User: The target is a bacterial protein with a polymerase nucleotidyl transferase domain, and the binder is a nanobody.

Target sequence: MRKKVMNIKEFKKIAIPACEKFKVKRLDVFGSLARGETNSKSDVDLLVEFNDPPHELSKRFFGLLHYLEDSLETRIDLLTSSNLKNPYFREKALRERQTVYER

Starting nanobody: EVQLVESGGGVVQPGGSLRLSCAASGFTSSDYTLYWYRQAAGIERELIAAIRSRGITNYVDSVKGRFTISRDNSENTMYLQMNSLRAEDTGLYYCATRIVRGWVGSKDYWGQGTLVTVSS

Co-folded model of the target and the binder:
């Protein structure tokens, strides 16, 4: 049975509780989900920020990643600002991003 | 089928270095994430580092700055360079991957592990 094509509304239903669980400051989508161009094979591209002070930041990052992978059953490309090293890629991601959670 | 084989473990003095390797095979795509886990005696296996096919890396705080994960996509081999080793780094080191398969969910694949002992 093929997985239903995801949109931002459906993503938010899963992502918002996840962000609360892992104490995320901000989560944005970019890439095909942000452009409304998803299909059954699309990755979910995300940009995450965690609250300061960053207690257990790595555990929260991996926890969020694995929670979303398990819940969405799709590939998750989870990035922080420091992971965006290529300046052309960074500019594109920041331009097309849509915020799905901010606290 | 996905297969992962670790190597490079051994005995080293505190402050020393080791380089672990993970040979990966059985993938239909190069777009996958490889992980290093470790397990000390009597403790649950813990994720310590990850690398994606694009070279994006993540580390837990206890190893950040001391360990470096890297990947050679042409040979499907992942490495973990471990510097400034401490006694608490002793344990069985596994490479792993997660494959997400639609409705079936995710499946984890594990190597057999390679032992690292840090002792005087």

What is the site like?

Reply: It is partly helical, with hydrophobic target residues such as Phe61, Phe62 and Leu79, the ring of His66, and acids including Glu69, Asp70, Glu73 and Asp77. All structures and outcomes here are computed, with no lab measurement. Numbering is sequential along each chain, not by an antibody scheme. Each variant is built on and compared with the working design, the best so far.

User: Choose one label for G102R: beneficial, detrimental or neutral.

Reply: G102R is predicted to be strongly beneficial and is carried forward. In CDR3, glycine only grazes target Glu73. Arginine reaches further, forming a salt bridge with target Asp43 and a hydrogen bond to the Lys41 backbone. These gains, with new contacts from binder Trp103, probably outweigh the nearby positive charge of target Arg75.

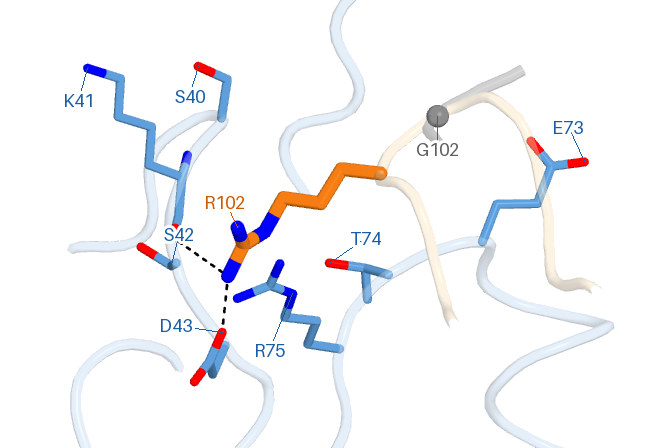
G102R near target Lys41, Asp43 and Arg75, with the old side chain gray, the new one orange and target residues blue. Here and below, any dashes link polar atoms that lie close in one sampled model; the text follows the consensus of the predictions, so the two can differ.

User: Does W103G improve complementarity?

Reply: No, W103G leaves predicted binding about the same and is not kept. Tryptophan lies against target Lys4, Ser40 and Thr74, while glycine retains only the backbone hydrogen bond with Glu73. The large ring appears dispensable.

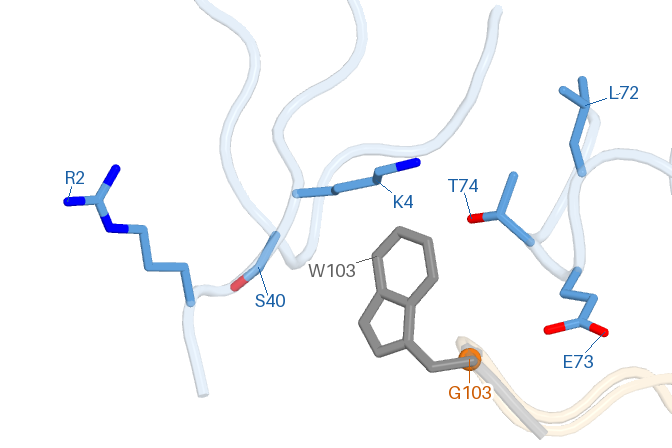
W103G beside target Lys4, Ser40, Glu73 and Thr74.

User: Should I expect R52F/V100K/R102A to leave binding intact, or change it?

Reply: Expect a large change for the worse. Previously, binder Arg52 in CDR2 meets target Phe61 and Leu78, binder Val100 meets target Glu69 and Thr74, and binder Arg102 pairs with target Asp43. The variant cannot be placed reliably, and no single replacement can be blamed.

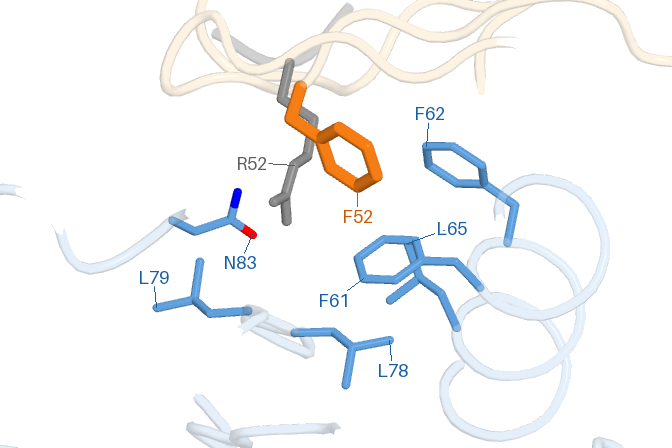
R52F, laid onto the earlier pose, near target Phe61 and Leu78.

User: Which label fits Y35H/R54Y/R102N?

Reply: Strongly detrimental, by prediction. In CDR1, histidine keeps tyrosine's contact with target Phe62 but loses His66. In CDR2, Tyr54 cannot maintain the salt bridge to target Asp77. Binder Asn102 finds new hydrogen bonds but gives up target Asp43. The lost charge pairing plausibly contributes.

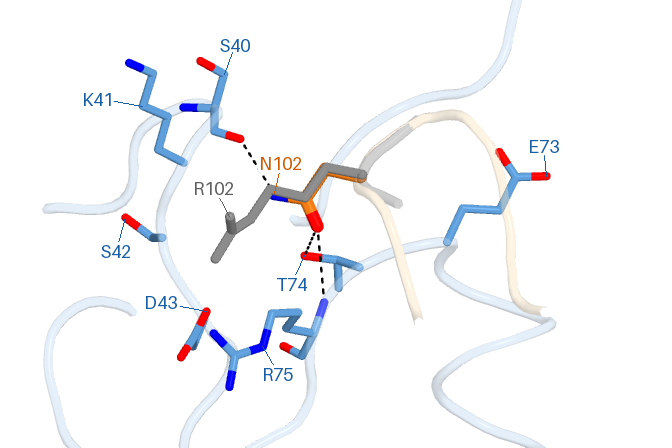
R102N among target Ser40, Asp43, Thr74 and Arg75.

User: Does R52N/W103G/D108E improve the fit?

Reply: Yes, predicted binding improves, and this becomes the working design. Binder Asn52 and Gly103 touch the target less than their predecessors, and position 108 has no lasting contact either way. However, binder Arg54 adds a salt bridge to target Asp45, and binder Tyr32 settles against target Arg75. Smaller side chains may let their neighbours sit better.

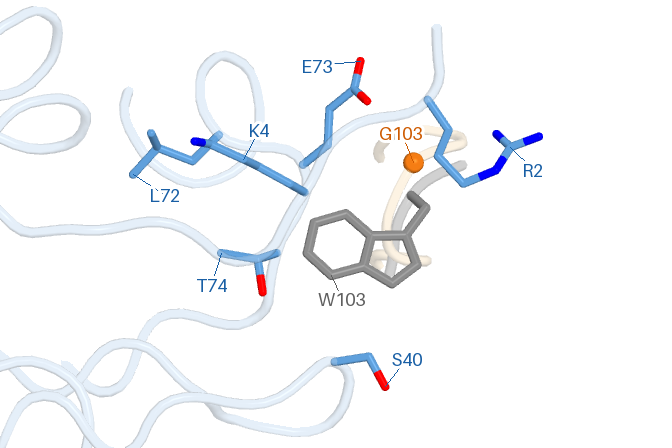
W103G with target Lys4, Ser40 and Glu73.

User: Will S106T leave binding intact?

Reply: S106T is predicted to leave it about intact and is not adopted here. Either hydroxyl at this CDR3 position hydrogen-bonds to target Asp70.

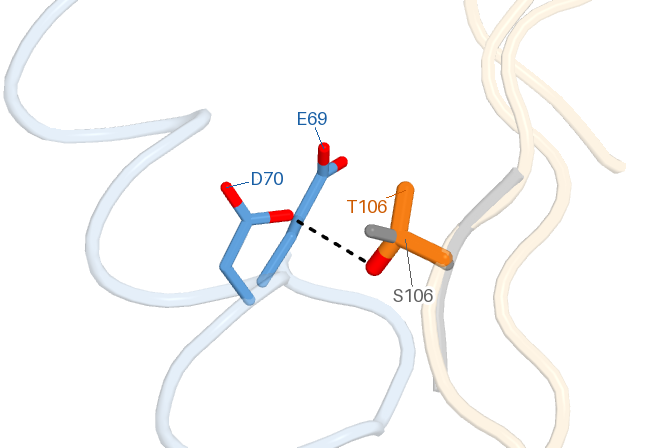
S106T beside target Glu69 and Asp70.

User: Is N52W/R98N/V100D beneficial, detrimental or neutral?

Reply: It is computed to be highly detrimental, with no dependable binding arrangement. In CDR3, Arg98 had rested on target His66 and paired with Glu69 and Asp70. Removing that charge while adding an acid nearby probably suits this acidic patch poorly. Tryptophan also adds bulk where binder Asn52 only brushed target Asp77 and Leu79.

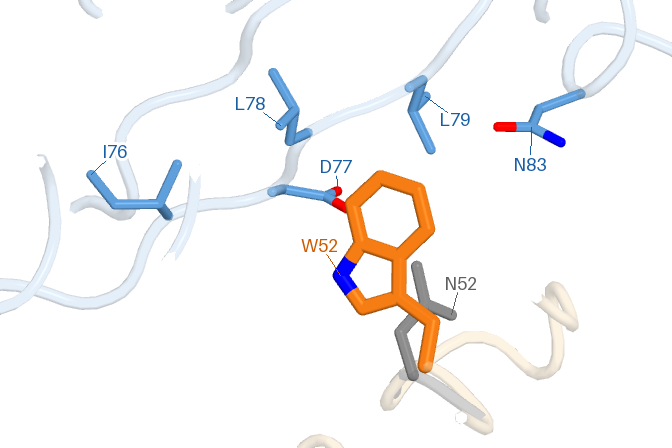
N52W, laid onto the earlier pose, near target Asp77, Leu78 and Leu79.

User: Does R98H alone improve complementarity?

Reply: No, R98H makes predicted binding far worse, and the nanobody's placement becomes uncertain. Histidine is shorter and mostly uncharged, so it probably cannot replace arginine's salt bridges to target Glu69 and Asp70. Here the effect belongs to binder position 98 alone.

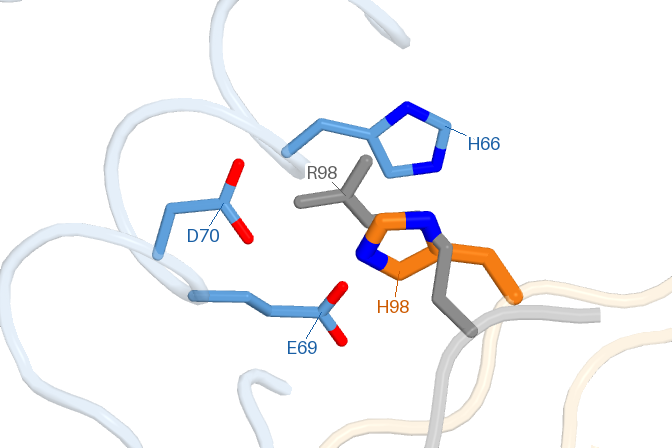
R98H beside target His66, Glu69 and Asp70.

User: Should I expect R54K/R98H/V100K to change binding?

Reply: Yes, expect it to be much worse. The nanobody docks differently. Its Lys54 still pairs with target Asp45 and Asp77, its His98 trades salt bridges for hydrogen bonds to target His66 and Glu69, and its Lys100 pairs with target Asp70 and Glu73, replacing valine's packing on Glu69 and Thr74. Attractive contacts in a different arrangement need not make a better interface.

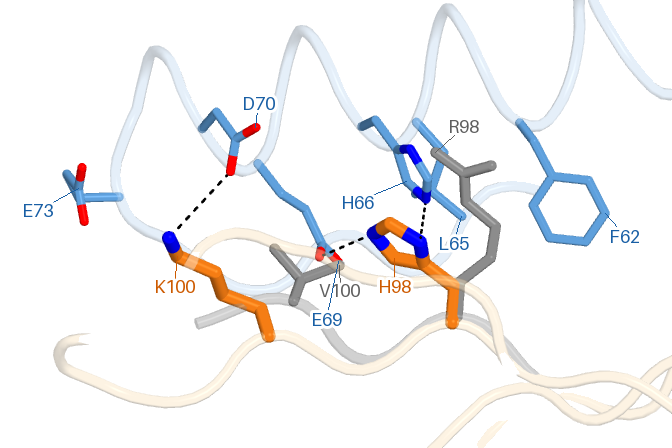
R98H/V100K near target His66, Glu69, Asp70 and Glu73, with the old binder laid onto the new pose.

User: How would you label Y35L/N52D/R98K?

Reply: Severely detrimental in the prediction, which gives no trustworthy new contacts. Leucine lacks tyrosine's ability to hydrogen-bond to target His66, and aspartate may repel target Asp77. Lysine keeps the charge at binder position 98, but lacks the broad guanidinium group that suits bridging neighbouring acids.

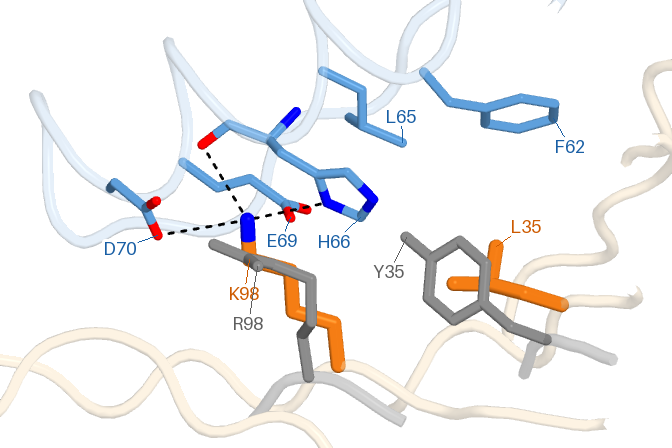
Y35L/R98K near target Phe62, His66, Glu69 and Asp70.

User: Does V100N improve the interface?

Reply: No, V100N worsens predicted binding. Valine nestles against target Glu69, Glu73 and Thr74, and asparagine loses the Glu73 contact. A compact nonpolar group seems to suit this spot, perhaps by touching the carbon portions of those polar residues.

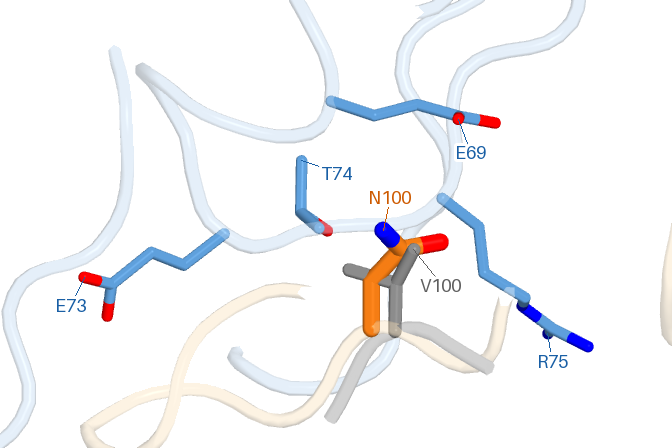
V100N among target Glu69, Glu73 and Thr74.

User: Would D31P/G55N/V104G preserve binding or alter it?

Reply: It is predicted to alter it for the worse. In CDR1, Pro31 makes a backbone hydrogen bond to target Arg75, which aspartate only skimmed. Binder position 55 still has no stable contact, and 104 still just brushes target Glu73. The contacts do not explain the decline.

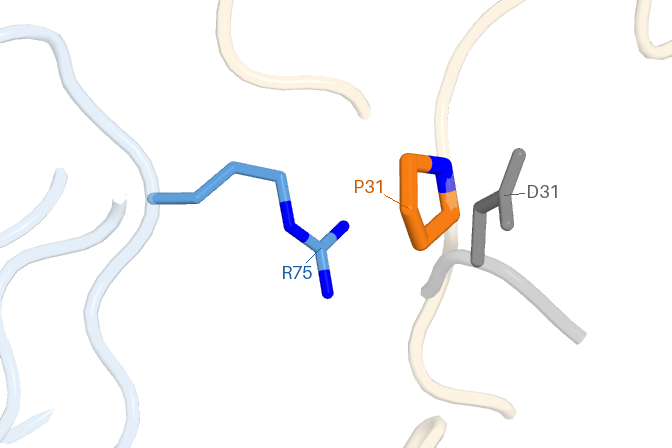
D31P beside target Arg75.

User: Choose a label for T57P/S106T/K107R.

Reply: Beneficial, as modelled, and all three replacements join the working design. In CDR2, Pro57 comes lightly against target Asn83, and its neighbour Asn58 gains packing on target Phe61. Binder Thr106 keeps the bond to target Asp70, while position 107 makes no lasting contact. Proline may steady the loop, but its effect is not isolated.

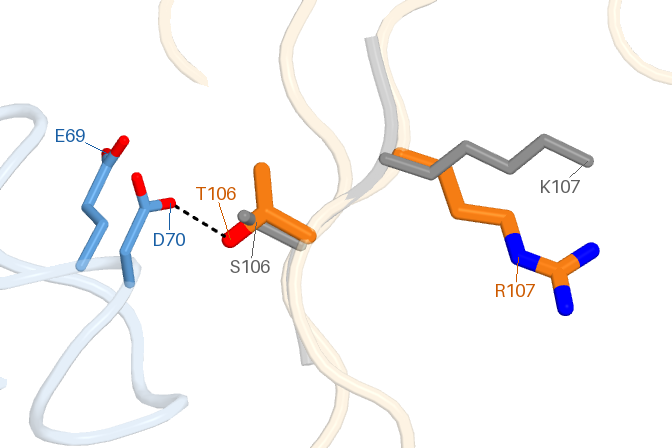
S106T/K107R with target Glu69 and Asp70.

User: Does R54P/Y59R/G103A improve complementarity?

Reply: No, predicted binding falls sharply. Proline still touches target Asp77 but loses arginine's salt bridges to Asp45 and Asp77 and its contact with Phe89. Binder positions 59 and 103 also lose their backbone hydrogen bonds to target Ser58 and Glu73, respectively. Any of these losses could matter.

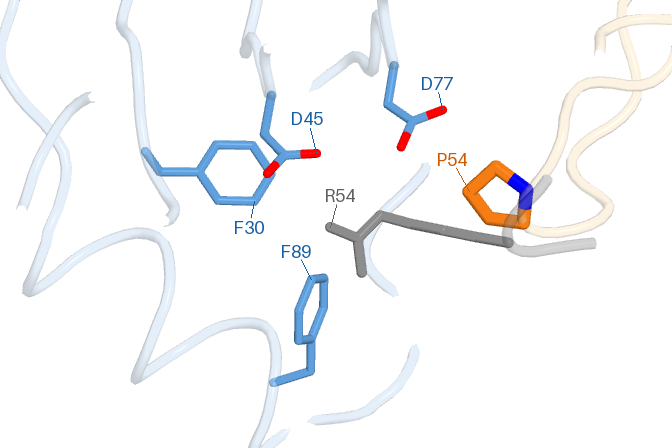
R54P among target Phe30, Asp45, Asp77 and Phe89.

User: Should binding stay intact with Y35F/R98N/R102S?

Reply: No, it is expected to become far worse. Binder Phe35 still lies against target Phe62 and His66 but has no hydroxyl for hydrogen bonding. Binder Asn98 bonds to target His66 and Glu69 without salt bridges, and binder Ser102 loses the bonds arginine now makes to target Glu73 and Thr74. The remaining contacts apparently cannot compensate.

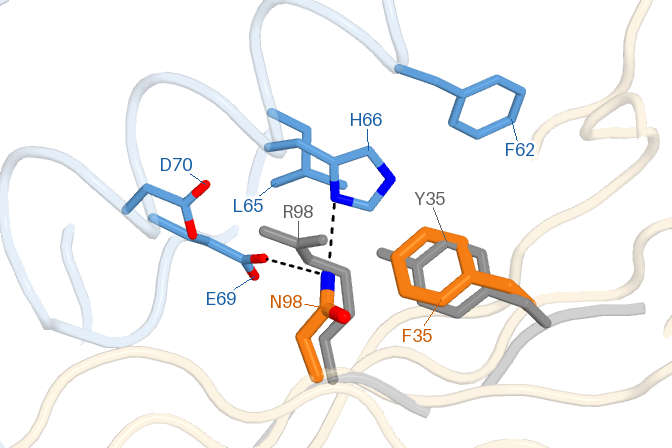
Y35F/R98N near target Phe62, Leu65, His66 and Glu69.

User: Beneficial, detrimental or neutral for R98K/R102A/T106S?

Reply: The prediction is strongly detrimental. Binder Lys98 pairs with target Asp70 but no longer with Glu69. Binder Ala102 touches target Lys3 instead of bonding to Glu73 and Thr74, while binder Ser106 keeps its bond to target Asp70. Binder Tyr35 also loses its bond to target His66. Charge alone may be insufficient at 98, though the accompanying replacements cloud that reading.

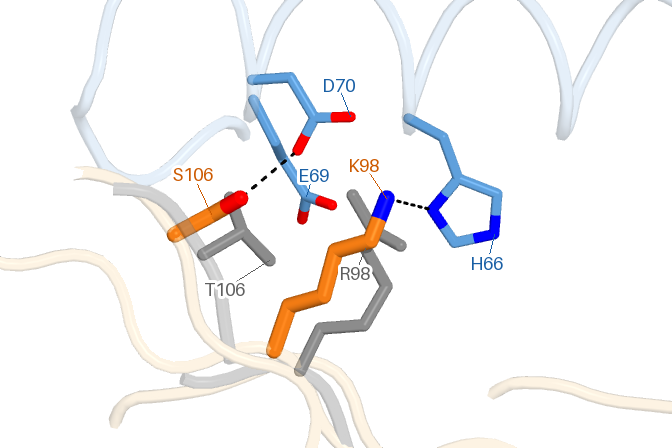
R98K/T106S beside target His66, Glu69 and Asp70.

User: Does R98D make a better match to the target?

Reply: No, R98D greatly weakens predicted binding and leaves no reliable placement. Aspartate puts a negative charge where arginine paired with target Glu69 and Asp70, probably turning attraction into repulsion.

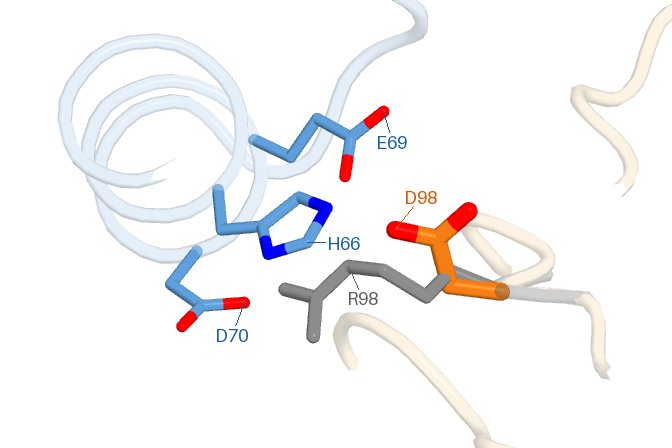
R98D, laid onto the earlier pose, near target His66, Glu69 and Asp70.

User: Should I expect N58W/R101H/G105N to change binding?

Reply: Expect it to stay about the same, so the working design stands. At binder position 58, tryptophan keeps target Phe62 and exchanges Phe61 for Ser58. Binder positions 101 and 105 still only graze target Glu73. Packing gained elsewhere may offset the hydrogen bonds lost by binder Asn52, Tyr59 and Arg102.

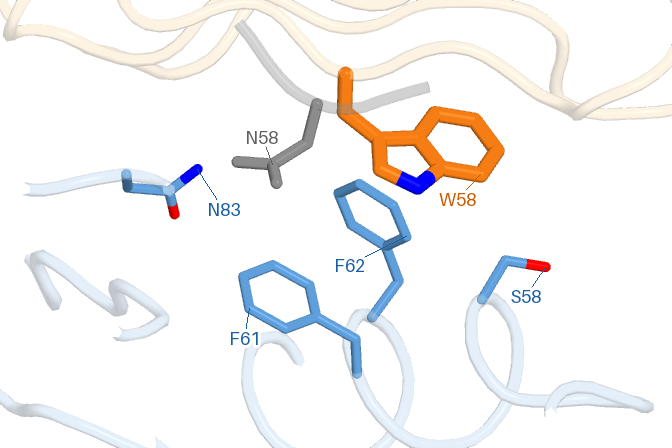
N58W beside target Ser58, Phe61 and Phe62.

User: Which label suits N52Y/R98S/G105R?

Reply: Strongly detrimental, as computed. The nanobody shifts, and its Tyr52 lies along target Asp77, Leu78 and Leu79, bonding to the Leu78 backbone instead of Asp77. Binder Ser98 scarcely reaches target Glu69, and binder Arg105 finds no stable partner. Losing binder Arg98's salt bridges is a likely contributor, given the single replacements there.

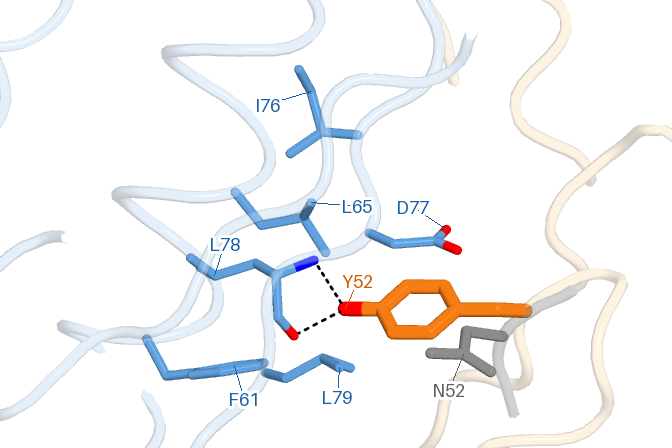
N52Y beside target Asp77, Leu78 and Leu79.

User: Which design ranks highest overall?

Reply: The one carrying R52N/T57P/G102R/W103G/S106T/K107R/D108E. Its predicted binding is far better than the start's, and its interface is modelled with confidence.

Final sequence: EVQLVESGGGVVQPGGSLRLSCAASGFTSSDYTLYWYRQAAGIERELIAAINSRGIPNYVDSVKGRFTISRDNSENTMYLQMNSLRAEDTGLYYCATRIVRRGVGTREYWGQGTLVTVSS

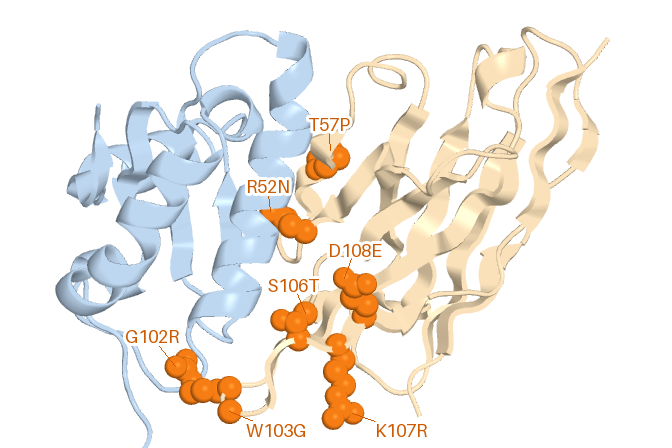
The whole final complex, with the target pale blue, the binder pale orange and side chains that differ from the start as orange spheres.

User: What does this target want from a binder?

Reply: The predictions favor arginine at binder position 98, bridging target Glu69 and Asp70, and at 102, where it is a large gain over glycine. The partners of Arg102 vary, ending as target Glu73 and Thr74, so its value may not rest on one salt bridge. They also favor compact, nonpolar valine at binder position 100.

On the less direct evidence of combined replacements, they favor binder Arg54 against target Asp45 and Asp77, and binder Tyr35, whose ring and hydroxyl meet target Phe62 and His66. Serine or threonine serves at binder position 106, and 103 needs no large ring. Binder Asn52 and Pro57 are favored only as members of groups.

The predictions argue against shortening or neutralizing the binder's key arginines, placing acids opposite the target's acidic helix, and putting polar or charged side chains at binder position 100.